# Designing a minibinder against the HicB family antitoxin of Methylophilus sp. 13

Target, a type II toxin-antitoxin system HicB family antitoxin: MKNVEFTIEKCCDTKQYVGIIPGISGAHSQGDSIKSLLDNLKEVCELLDVKDVLLTGQYEGAAYKMTL

Starting binder: MMMTKEEIRKEFVKITREEYREFKKKKKKILAKAEEGEGEEGEEEVEEGLEELKEEVKQFFKRTSEITEYILEHHAKKSRASSKKAKKKKKES

Here is the predicted structure of the unmutated complex.
């Protein structure tokens, strides 16, 4: 299983969280909550047929993890 | 460029949101054909559709890579790293 980092940033004007995974060809998504963002990131990775990856990210000191 | 970092992130969200929705709709439509299609013709069509969608998603991420690299650059440069580089440049002059 491979560890891949992703970023989490909040766009205050749109109230969307933006996530980018540089290690997976710059894949990205957005969501109106961090949970929604993670679900959406997982979905785009599934479209790319990415498997056996542990995604890790941080936002405001909290860690978020997601297995693909 | 006349836009701030925040304005770039805002425009990024706006222009990409519809693309995410379209990918979700295309995936659902392709998978729904598996139920409507009969036998090997239905399965072949789904496999081809998913492969085409995968290529579309790859191209989308490739075409947006400059914007995402810009966003990542500002994210990764949490203020300490930027301060160190600026001080080193001034020392040379």

Nothing here is measured in a lab: the structures and the effects of mutations are all computer predictions.

## Round 1: Glu6 to Asn, Arg9 to Leu, Val13 to Ile, Tyr20 to Gln

In the starting binder's first helix, Glu6 has no steady partner, Arg9 forms a salt bridge with target Glu9, Val13 touches target Cys11, Thr14, Gln16 and Gln30, and Tyr20 lies along target His28 to Gln30.

The combination is a predicted gain and becomes the reference, the design that later mutations build on. Leu9 and Ile13 both reach target Val18, while Gln20 hydrogen-bonds to target Ser29, Glu43 and the Asn40 backbone. Better hydrophobic cover and new polar bonds may both help, but no mutation is tested alone.

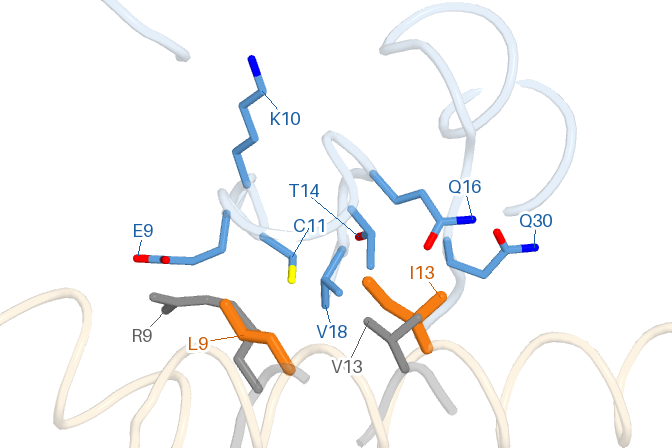
Val13 to Ile and Arg9 to Leu near target Glu9, Cys11 and Val18, with old side chains gray, new ones orange and target residues blue. Dashes in these pictures mark polar contacts in a single prediction; a bond that most other predictions lack is treated as absent in the text.

## Round 2: Phe61 to Lys

Phe61, on the binder's second helix, rests against target Ala27, His28, Val44 and Leu48.

Predicted binding is weaker. Lys61 finds target Gly26 and the His28 backbone but leaves Val44 and Leu48, suggesting that a charged chain covers this hydrophobic patch poorly.

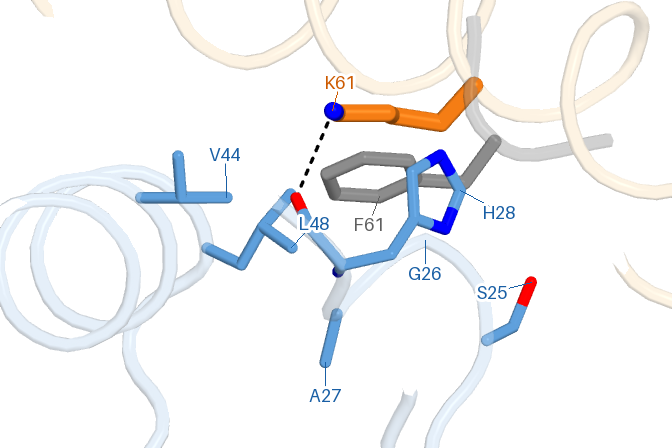
Phe61 to Lys beside target Ala27, His28, Val44 and Leu48.

## Round 3: Phe12 to Tyr, Phe61 to Asn

Binder Phe12 touches target Val18 and His28, and Phe61 covers the patch around target Val44.

The pair ranks about level with the reference and is not kept. Asn61 only grazes the target, while Tyr12 adds hydrogen bonds to target His28 and the Ser29 backbone. One mutation may offset the other.

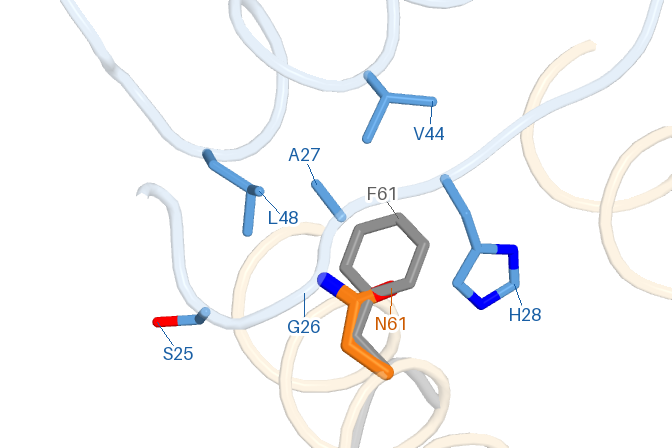
Phe61 to Asn near target Ala27, His28 and Leu48.

## Round 4: Thr16 to Val

Binder Thr16 hydrogen-bonds to target His28 and lies against that strand through Gln30.

The result is a predicted loss. Valine has a similar shape and still touches target Ser29 and Gln30, but lacks the hydroxyl that bonds to His28, a likely cause. Binder Gln20 also loses hydrogen bonds.

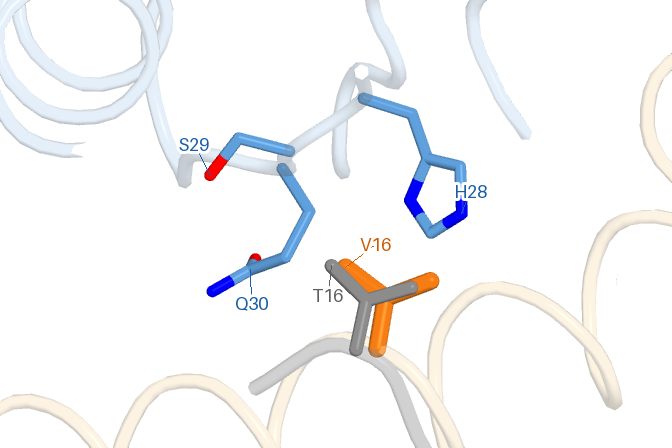
Thr16 to Val against target His28, Ser29 and Gln30.

## Round 5: Phe12 to Leu, Thr68 to Val

Binder Phe12 meets target Val18 and His28, while Thr68, on the second helix, meets target Ile20 and His28.

This design ranks higher and becomes the reference. Leu12 keeps only His28, Val68 keeps both partners, and binder Thr64 now packs against His28 too. Valine plausibly suits the nonpolar Ile20 better than threonine, though either mutation could be responsible.

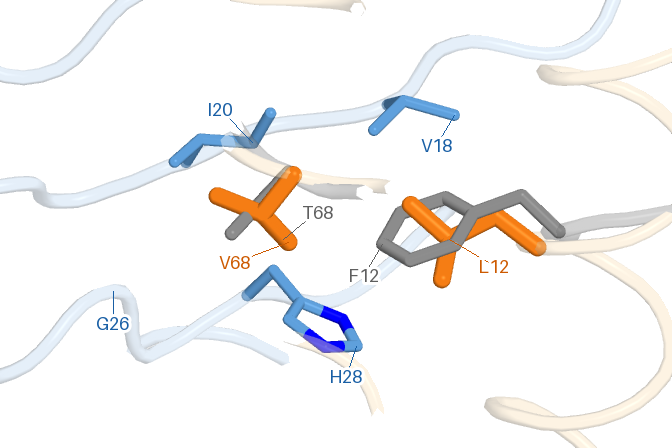
Thr68 to Val and Phe12 to Leu around target Val18, Ile20 and His28.

## Round 6: Thr16 to Tyr, Lys54 to Val

Binder Thr16 bonds to target His28, and Lys54 leans on target Leu48.

Predicted binding is much weaker. Tyr16 keeps the hydrogen bond and Val54 shifts to target Leu47, but binder Leu12 loses His28 and Ile13 loses Gln30. The bulky ring may displace its neighbors, so a hydroxyl alone may not suffice.

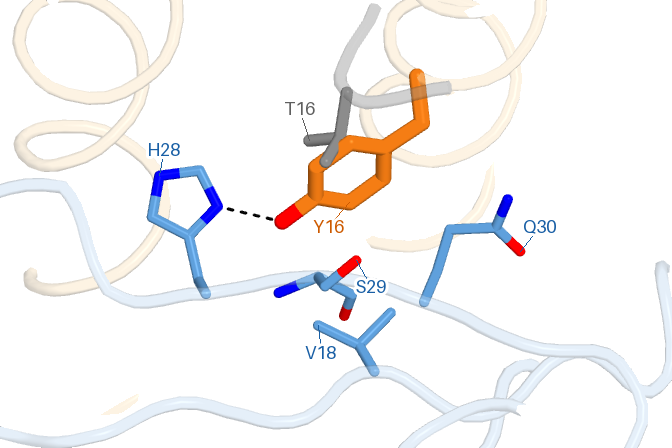
Thr16 to Tyr beside target Val18, His28, Ser29 and Gln30.

## Round 7: Lys5 to Arg, Leu12 to Ile, Lys24 to Ala, Lys54 to Tyr

Binder Lys5 and Lys24 form salt bridges with target Glu9 and Glu43, respectively. Leu12 touches target His28, and Lys54 touches target Leu48.

A large predicted loss follows. Arg5 and Ile12 keep their partners and Tyr54 spreads over target Leu47 to Asp49, but Ala24 cannot pair with Glu43. That missing salt bridge is one possible cause.

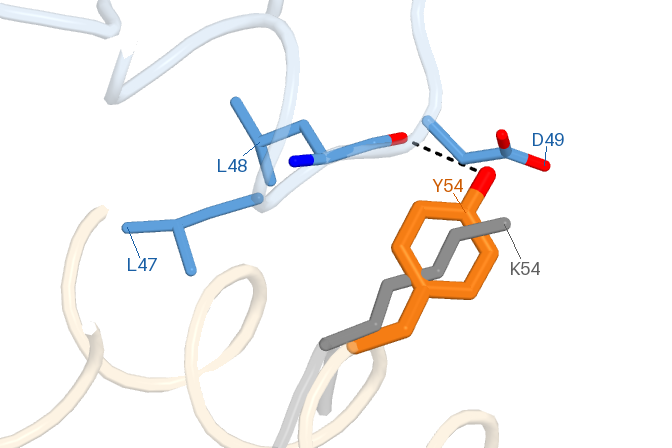
Lys54 to Tyr next to target Leu47, Leu48 and Asp49.

## Round 8: Leu72 to Trp

Leu72, on the binder's second helix, sits against target Thr7, Ile20 and Pro22.

The variant ranks lower. Trp72 retains only Thr7, probably because its large, rigid ring cannot settle where leucine does.

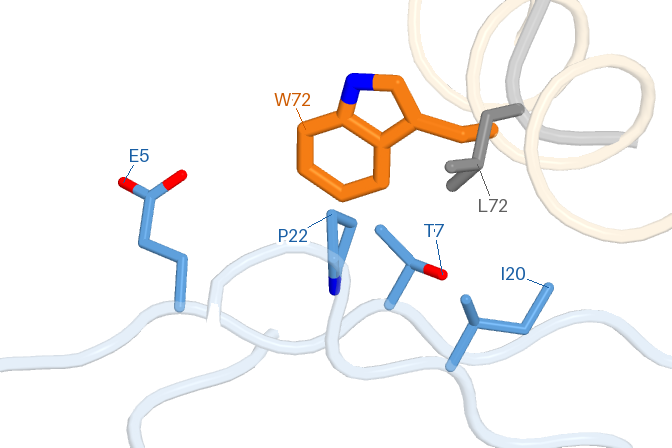
Leu72 to Trp near target Thr7, Ile20 and Pro22.

## Round 9: Lys54 to Leu, Ile71 to Val

Binder Lys54 contacts target Leu48, and Ile71 spans target Glu9 and Ile20.

Together the mutations rank far lower. Leu54 still touches Leu48, the shorter Val71 lets go of Glu9, and binder Thr16 and Arg17 lose some packing. These modest shifts do not readily explain so large a drop.

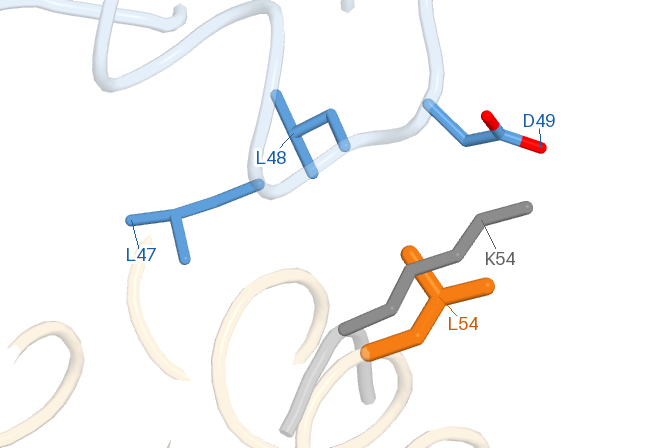
Lys54 to Leu beside target Leu47, Leu48 and Asp49.

## Round 10: Leu9 to Met, Arg17 to Glu, Gln20 to Ile, Lys78 to Glu

Binder Leu9 covers target Glu9, Cys11 and Val18, and Arg17 bonds to target Gln30 and Asp32. Gln20 bonds to target Ser29, Asn40 and Glu43, while Lys78 brushes target Glu9.

The predicted loss is large. Met9 keeps its contacts, but Glu17 gives up its bonds and binder Ile20 holds only target Val44. Lost polar bonds and added negative charge near acidic target residues are both plausible causes.

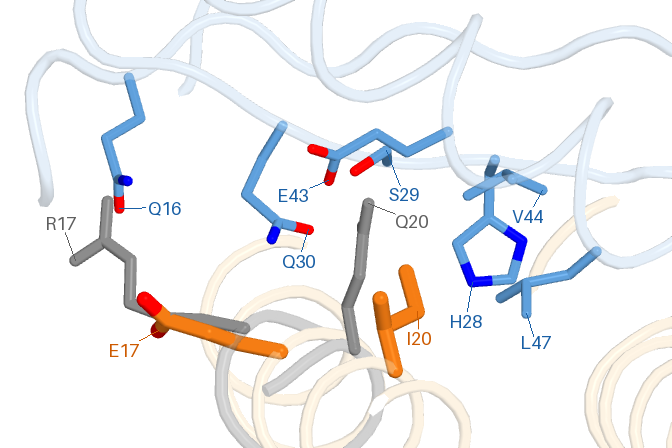
Gln20 to Ile and Arg17 to Glu near target Ser29, Gln30, Glu43 and Val44.

## Round 11: Thr16 to Ser

Binder Thr16 both packs against and hydrogen-bonds to target His28.

The variant ranks below the reference. Ser16 has a hydroxyl yet only skims the strand. With round 4, this suggests the site needs threonine's methyl group as well as its hydroxyl.

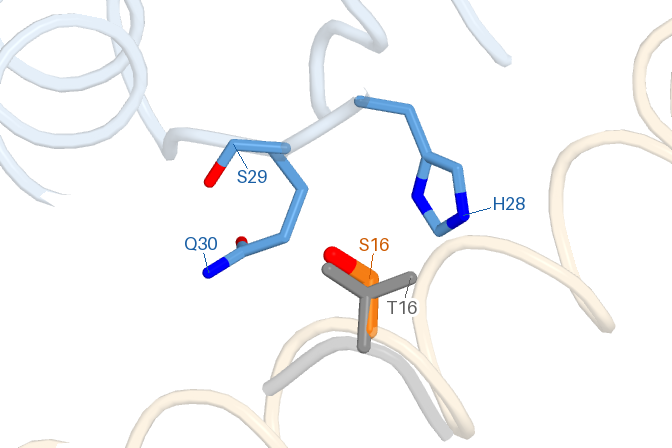
Thr16 to Ser facing target His28, Ser29 and Gln30.

## Round 12: Phe23 to Asp, Leu53 to Lys, Leu72 to Ile, Lys78 to Leu

Binder Phe23 and Leu53 both cover target Leu47. Leu72 touches target Thr7, Ile20 and Pro22, and Lys78 lies at the edge of target Glu9.

The design ranks far lower, and its placement on the target is too uncertain to read contacts from. Putting charges around the hydrophobic Leu47 is a reasonable but untested explanation.

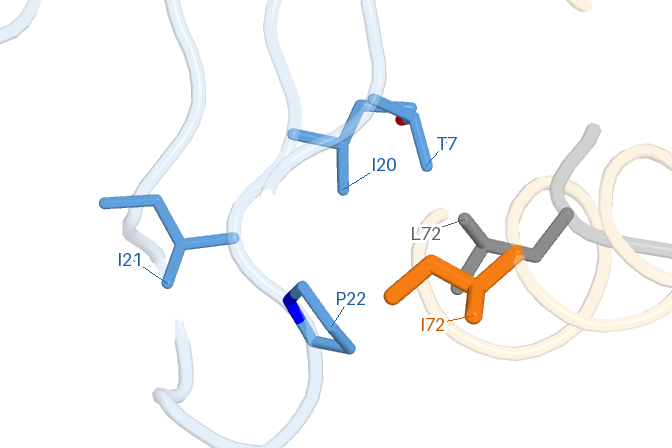
Leu72 to Ile with target Thr7, Ile20 and Pro22.

## Round 13: Met1 to Ser

Met1, at the binder's N-terminus, makes no lasting contact with the target.

The mutation gives a predicted gain and joins the reference. Ser1 has no steady partner either, so contacts do not explain the result.

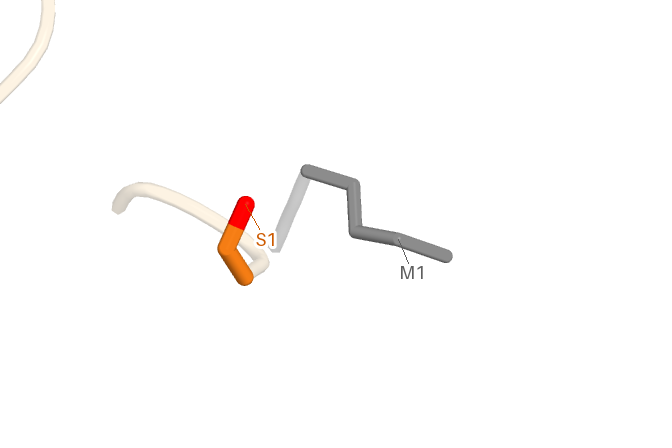
Met1 to Ser, with the old binder laid onto the new pose and no target residue close enough to draw.

## Round 14: Thr16 to Ser, Phe61 to Lys

Binder Thr16 and Phe61 meet target His28 from different helices, with Phe61 also covering target Ala27, Val44 and Leu48.

Predicted binding is far weaker. Ser16 hardly reaches the target and Lys61 keeps only Ala27, consistent with each mutation's earlier loss on its own.

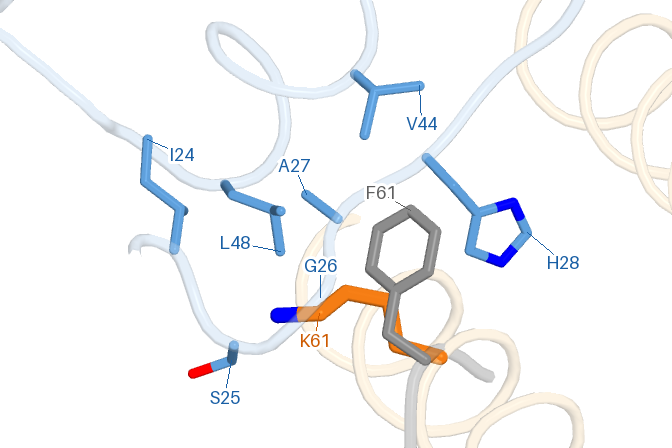
Phe61 to Lys among target Ala27, His28, Val44 and Leu48.

## Round 15: Thr16 to Val, Gln20 to Tyr, Lys54 to Leu, Lys58 to Gln

Binder Thr16 bonds to target His28, and Gln20 to target Ser29, Asn40 and Glu43. Lys54 rests on target Leu48, which Lys58 just reaches.

This set brings a large predicted loss, with no reliable model of the complex. Disrupted hydrogen bonding at positions 16 and 20 may contribute, but the effects cannot be separated.

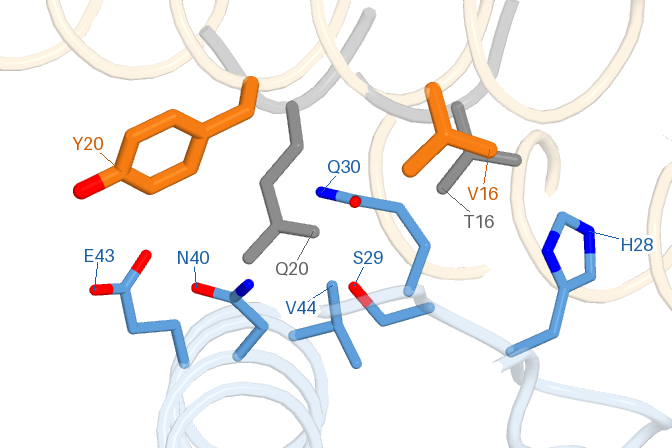
Gln20 to Tyr and Thr16 to Val, laid onto the earlier design's pose near target His28, Ser29, Asn40 and Glu43.

## Round 16: Phe61 to Lys

In the current reference, binder Phe61 still bridges target Ala27 and His28 to Val44 and Leu48.

The variant ranks far lower, a larger drop than in round 2. Lys61 touches only target Gly26, and binder Thr16 and Gln20 lose packing too. The ring probably helps seat both helices.

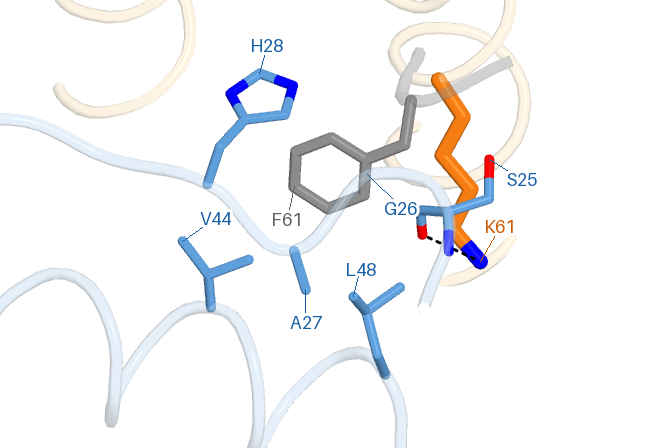
Phe61 to Lys near target Gly26, His28, Val44 and Leu48.

## What the target wants

The best design carries the mutations of rounds 1, 5 and 13, and ranks far above the start, with a confidently predicted interface.

Final binder: SMMTKNEILKELIKITREEQREFKKKKKKILAKAEEGEGEEGEEEVEEGLEELKEEVKQFFKRTSEIVEYILEHHAKKSRASSKKAKKKKKES

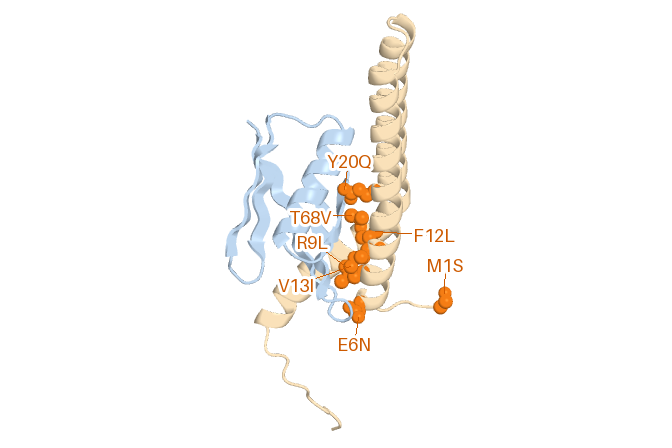
The final complex, with the target pale blue, the binder pale orange and side chains that differ from the start as orange spheres.

Target His28 is the hub, surrounded by binder positions 12, 16, 60, 61, 64 and 68. Single mutations show that the predictions favor threonine at 16 for its shape and hydroxyl, phenylalanine at 61 over target Val44 and Leu48, and leucine at 72 against target Ile20 and Pro22.

Evidence from combined mutations is less certain. It favors aliphatic side chains at binder positions 9, 12, 13, 68 and 71 over the target's strands, and hydrophobic ones at 23 and 53 around target Leu47. It also favors Gln20 for hydrogen bonding, with Arg17 and Lys24 facing the target's acidic residues.

The predictions argue against lysine at 61, tryptophan at 72 and each tested replacement of Thr16. Every design that replaces Lys54 also ranks far lower, though always alongside other mutations.